User: The target is a bacterial addiction module toxin of the HicA family.

Target sequence: MTQLPLLSGREIIKTLARAGYYEVRQRGSHIRLRHKTRRPVTVPNYPTVSRGLLSKILRETEITVAEFADLL

Starting antibody Fv, with heavy and light chains each numbered sequentially: VH: QVQLVQSGAEVKKPGASVKVSCKASGYDFTKSRMHWVRQAPGQGLEWMGYIWVIDGDINYHQNFKDRVTMTRDTSISTAYMELSRLRSDDTAVYYCARAYYIPGRGLQFEPWGQGTTVTVSS VL: DIVMSQSPSSLSASVGDRVTITCKSSQSVFNINFNVNKLAWYQQKPGKSPKLLIYWASSRASGVPDRFSGSGSGTDFTLTISSLQPEDFATYYCQQYLNSYTFGQGTKLEIK

Advisor: Every structure and binding effect discussed here is computed rather than measured.

User: The first candidate is heavy K31Q + heavy G56L + light N33R. Heavy K31 grazes target G20, heavy G56 has no stable contact, and light N33 brushes target T2, Q3, L4 and V65. Would this make the binder better?

Advisor: Probably, yes, and it becomes the working design. Heavy Q31 hydrogen-bonds to the target G20 backbone, while heavy L56 makes no lasting contact. Light R33 hydrogen-bonds to the backbone of target Q3 and L4 and rests against L4 and P5, despite the like charge of target R51 nearby. The new bonds may explain the gain, but no mutation is isolated.

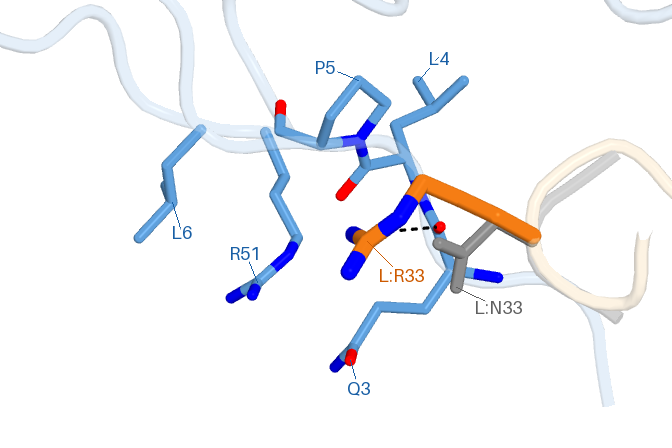
Light N33R near target Q3, L4, P5 and R51, with the old side chain gray, the new one orange and target residues blue. In every panel, a dashed line is a polar contact in that particular model; the description keeps to bonds found in a majority of the models.

User: Heavy E110, in CDR-H3, has no steady hold on the target. Would E110G make binding worse or better?

Advisor: Better, by prediction, so it is carried forward. The glycine adds no contact, and light R33 loses its bond to the target L4 backbone, so the contacts leave this gain unexplained.

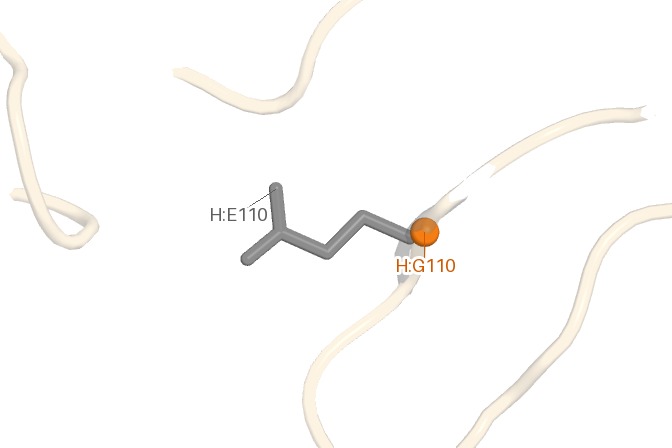
Heavy E110G, with no target residue close enough to show.

User: Light K38 forms a salt bridge with target D70 and hydrogen-bonds to the target A69 backbone. Is binding weaker or stronger with K38L?

Advisor: Neither, as modelled, and the working design keeps lysine. Leucine loses both interactions and only grazes target D70. Elsewhere, heavy Y101 gains a hydrogen bond to target R38 and light R33 settles against target L4, which may compensate.

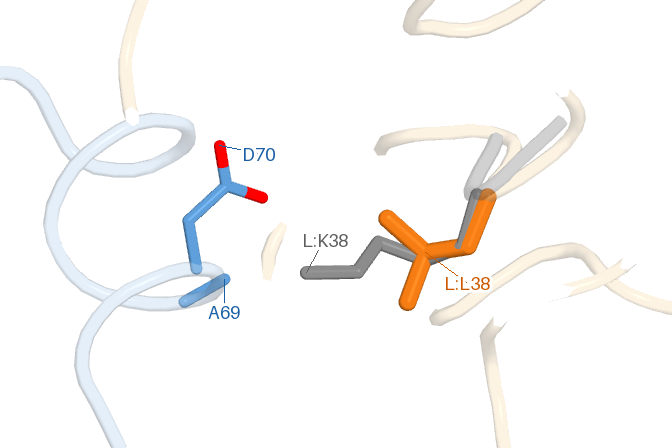
Light K38L beside target A69 and D70.

User: What is expected of heavy Y101F + light F34W + light Y97N? Heavy Y101 lies against target A19, E67 and L71 and hydrogen-bonds to E67. Light F34 nestles among target L4, P5, V65, F68, A69 and L72, and light Y97 brushes target D70.

Advisor: Binding is likely impaired relative to the working design, which stays. Heavy F101 keeps the packing but loses the hydrogen bond, light W34 only skims target A66, and light N97 has no stable contact. Tryptophan may be too bulky for the phenylalanine's hydrophobic patch, though the other mutations could contribute.

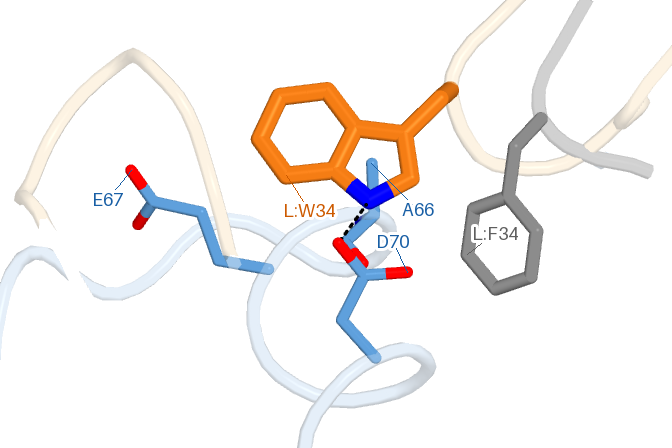
Light F34W near target A66, E67 and D70, with the old binder overlaid on the new pose.

User: Light R33 currently rests on target P5. Is R33Y enhancing, neutral or detrimental for affinity?

Advisor: Neutral in the prediction, so arginine stays. Tyrosine also rests on target P5, and heavy Y101 gains a hydrogen bond to target R38. Either side chain seems able to cover the proline.

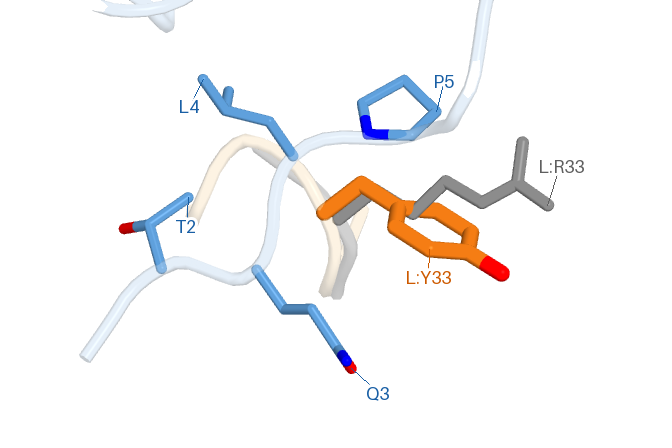
Light R33Y beside target T2, Q3, L4 and P5.

User: Heavy L107 presses against target D70 and L71, and its backbone hydrogen-bonds to D70. What does L107H do to target engagement?

Advisor: It probably weakens it greatly, and is not kept. Histidine still touches both residues and bonds to the target D70 backbone, so the contacts hardly explain the drop. A polar, rigid ring may suit this spot less well than leucine.

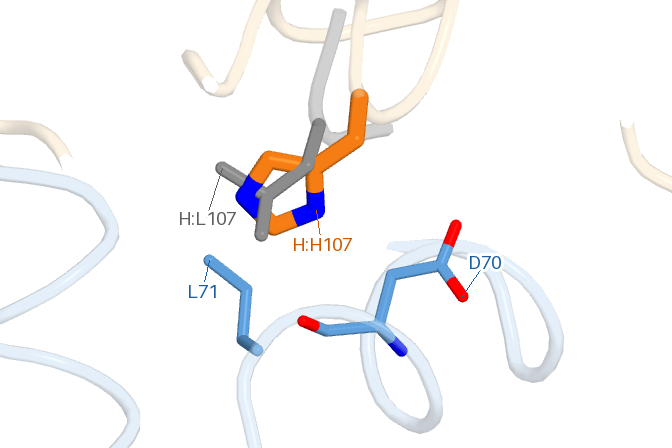
Heavy L107H beside target D70 and L71.

User: Light F34 sits in the patch formed by target L4, P5, V65, F68, A69 and L72. Would F34K improve the binder?

Advisor: Probably not; it looks far worse, so phenylalanine stays. Lysine contacts only target A66. Light V36 also loses its packing against target A66, and light W56 against A66 and E67. A charged side chain is presumably a poor match for this nonpolar patch, and its neighbors may depend on the ring as an anchor.

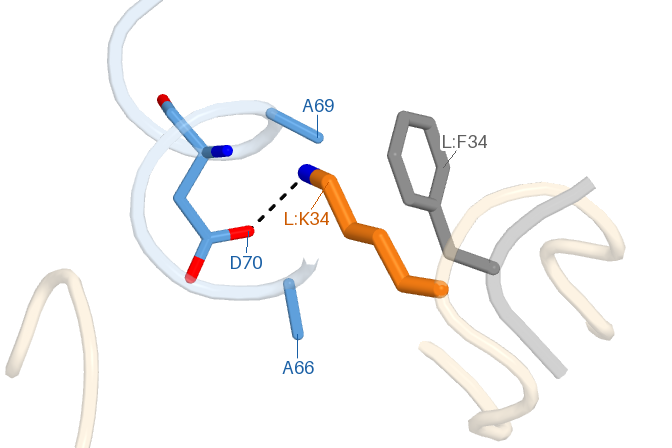
Light F34K near target A66, A69 and D70, with the old binder overlaid on the new pose.

User: Light R33 lies on target P5, while light K38 bonds to target D70 and the A69 backbone. Would light R33N + light K38R bind worse or better?

Advisor: Neither is predicted, and the working design is unchanged. The restored asparagine only brushes target T2, Q3, L4 and V65. Light R38 keeps the salt bridge without the backbone bond, and heavy Y101 gains a hydrogen bond to target R38. Both swaps may be tolerated, or their effects may cancel.

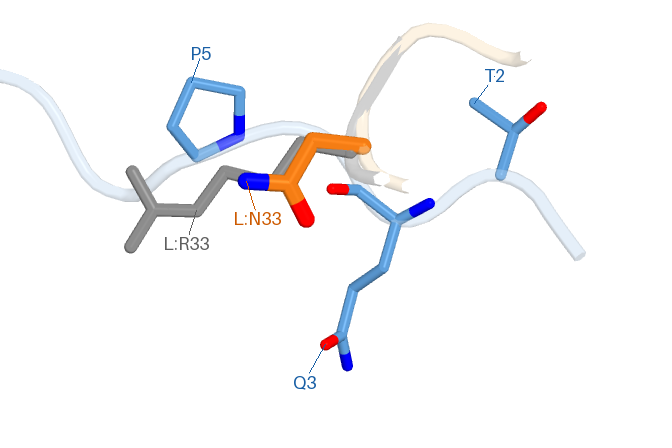
Light R33N beside target T2, Q3 and P5.

User: Heavy W52 leans on target R18 and L71, heavy P103 on target R38, and heavy L107 on target D70 and L71. Weaker or stronger with heavy W52F + P103G + L107I?

Advisor: Far weaker, by prediction, and the candidate is dropped. No reliable bound arrangement emerges, so its contacts are unknown. A smaller ring, a looser loop and altered branching could each disturb the fit.

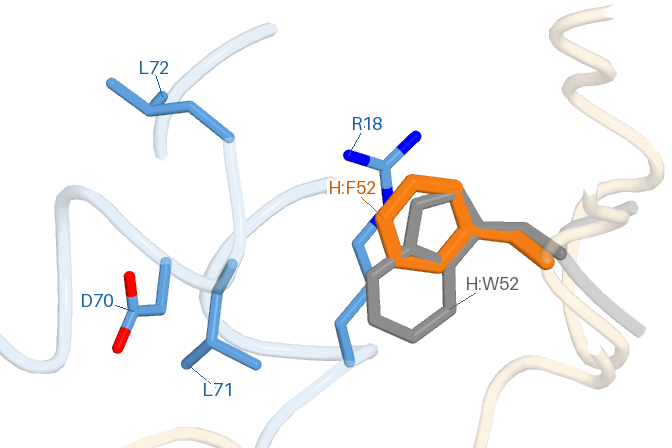
Heavy W52F with target R18, D70, L71 and L72.

User: Heavy G104 hydrogen-bonds through its backbone to target E67. What is the expected outcome of G104R?

Advisor: Likely comparable to the working design, which keeps glycine. The backbone bond survives, and heavy Y101 gains a hydrogen bond to target R38. Arginine forms no salt bridge with target E67, suggesting that the backbone does the work here.

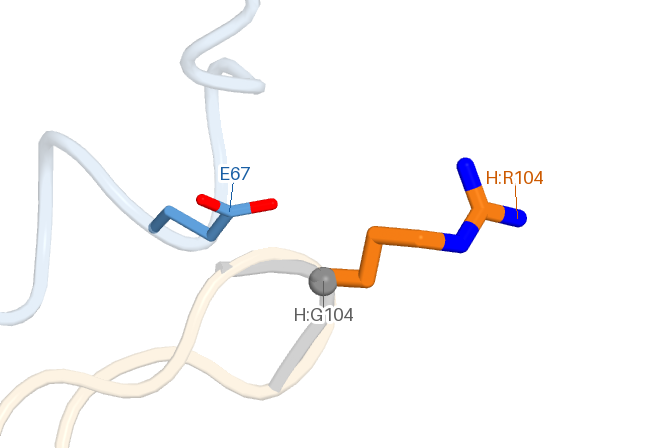
Heavy G104R beside target E67.

User: Heavy Y101 covers target A19, E67 and L71, and light R33 covers target P5. How would you classify heavy Y101S + light R33S?

Advisor: Strongly detrimental to computed affinity, so neither is kept. Heavy S101 retains only target L71, and light S33 just grazes target T2. Light V36 loses its packing against target A66, and light W56 against E67 and D70. Serine is probably too small to replace the lost surface, though the two effects cannot be separated.

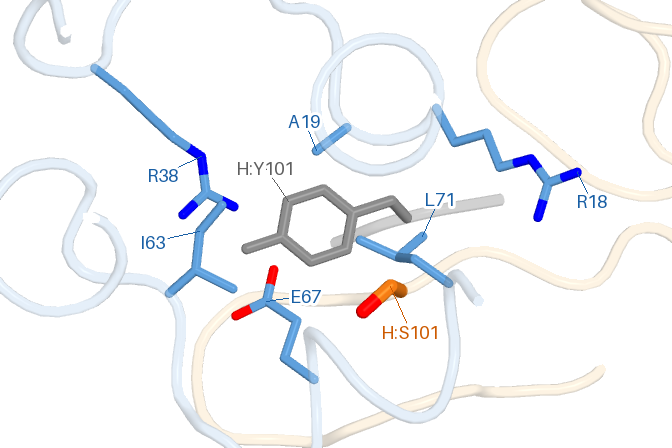
Heavy Y101S among target A19, R38, E67 and L71.

User: What would heavy D55Q + heavy Y101N + light N35S do to engagement? Heavy D55 touches target K14 and forms a salt bridge with R18, heavy Y101 spans target A19, E67 and L71, and light N35 brushes target T2.

Advisor: Engagement is probably much weaker, and the working design stands. Heavy Q55 hydrogen-bonds to target R18 and the K14 backbone, and light S35 to target T2, but heavy N101 reaches only target L71. Heavy Q31 gains packing against target G20, while heavy I54 loses it against A17. The new bonds apparently cannot replace the salt bridge and aromatic ring together.

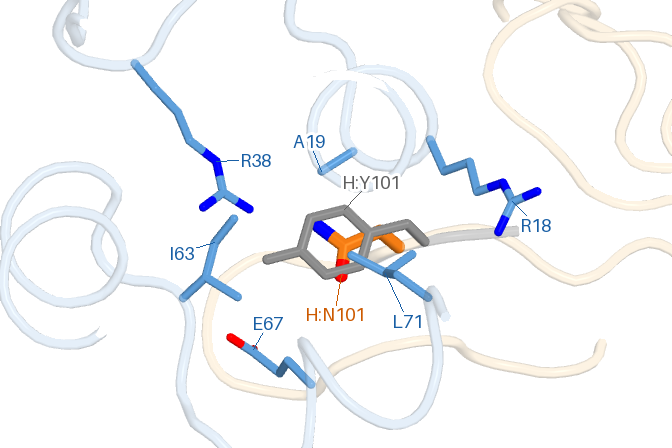
Heavy Y101N among target A19, R38, E67 and L71.

User: Heavy I54 rests on target A17, and heavy P103 on target R38. Would heavy I54F + P103V make the binder better?

Advisor: Probably not; it looks far worse and is set aside. Both positions keep their partners, and only the packing of light V36 against target A66 disappears, which explains little. Added bulk or an altered loop shape might be responsible.

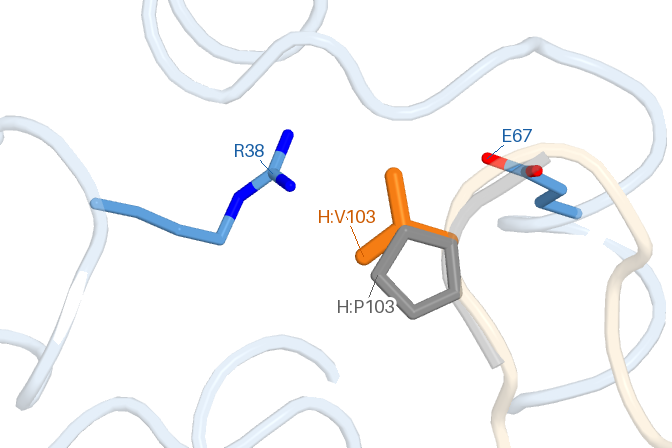
Heavy P103V beside target R38 and E67.

User: Heavy F109 has no stable target contact, and light K38 bonds to target D70 and the A69 backbone. Would heavy F109T + light K38R make binding worse or better?

Advisor: Better, as predicted, and both join the working design. Heavy T109 makes no lasting contact, and light R38 keeps only the salt bridge. Light R33 gains a bond to the target Q3 backbone, while light F34 loses its packing against target F68. A subtle loop adjustment is possible, but neither mutation is tested alone, and K38R gives no gain when paired with light R33N.

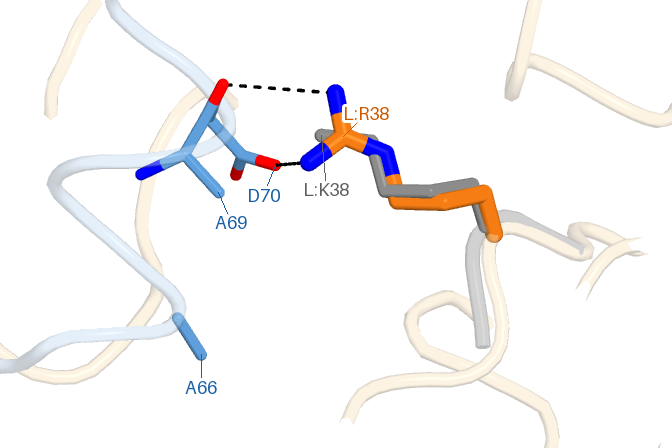
Light K38R beside target A66, A69 and D70.

User: Heavy V53, in CDR-H2, makes no persistent target contact. Weaker or stronger with V53I?

Advisor: Neither, as modelled, so valine stays. Isoleucine also finds no stable partner, probably leaving its extra carbon with nothing to contribute.

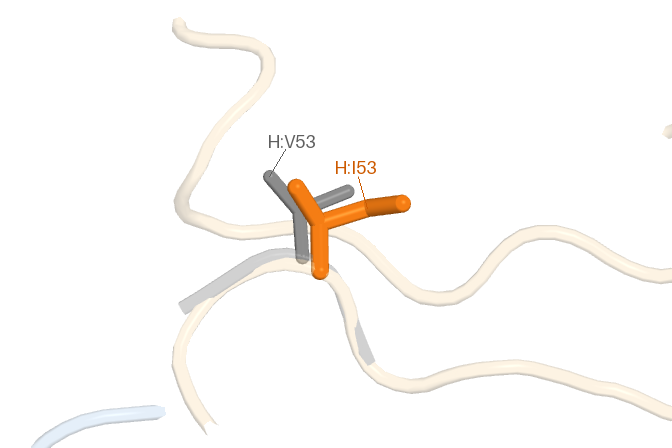
Heavy V53I, with no target residue close enough to show.

User: Which design is best overall?

Advisor: The one carrying heavy K31Q + G56L + F109T + E110G and light N33R + K38R. It is predicted to bind far better than the start, with a confidently modelled interface.

Its sequence: VH: QVQLVQSGAEVKKPGASVKVSCKASGYDFTQSRMHWVRQAPGQGLEWMGYIWVIDLDINYHQNFKDRVTMTRDTSISTAYMELSRLRSDDTAVYYCARAYYIPGRGLQTGPWGQGTTVTVSS VL: DIVMSQSPSSLSASVGDRVTITCKSSQSVFNIRFNVNRLAWYQQKPGKSPKLLIYWASSRASGVPDRFSGSGSGTDFTLTISSLQPEDFATYYCQQYLNSYTFGQGTKLEIK

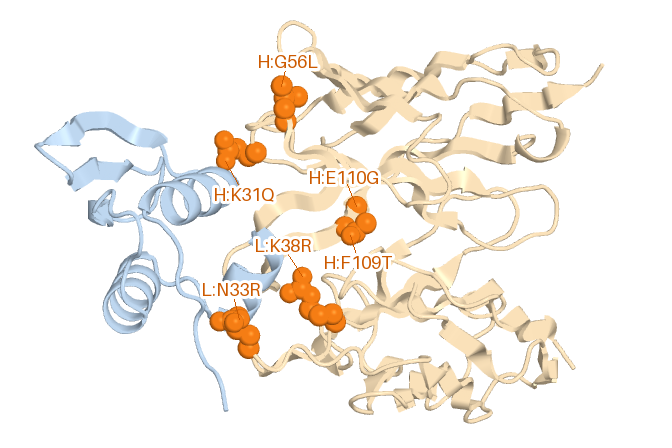
The final complex, with the target pale blue, the binder pale orange and side chains that differ from the start as orange spheres.

User: What does this target want from a binder?

Advisor: The predictions favor well-fitted hydrophobic and aromatic side chains: light F34 against target P5, V65, A69 and L72, heavy L107 against target D70, and heavy Y101 across target A19, E67 and L71. Single mutations support the first two, while the case for tyrosine rests on combinations.

Around them, the favored design pairs heavy D55 and D57 with the positive patch at target K14 and R18, and light R38 and W56 with target D70, although that last salt bridge appears dispensable. Heavy W52, I54 and P103 supply packing, and heavy Q31 and light R33 reach the target backbone. Light position 33 also accepts tyrosine, heavy 104 arginine and heavy 53 isoleucine. Smaller residues at heavy 109 and 110 accompany gains without any stable contact.

The predictions argue against lysine at light 34 and histidine at heavy 107. Less certainly, because the mutations come in groups, they disfavor enlarging light F34, shrinking heavy Y101, removing the charge of heavy D55, or reshaping heavy W52, I54 and P103.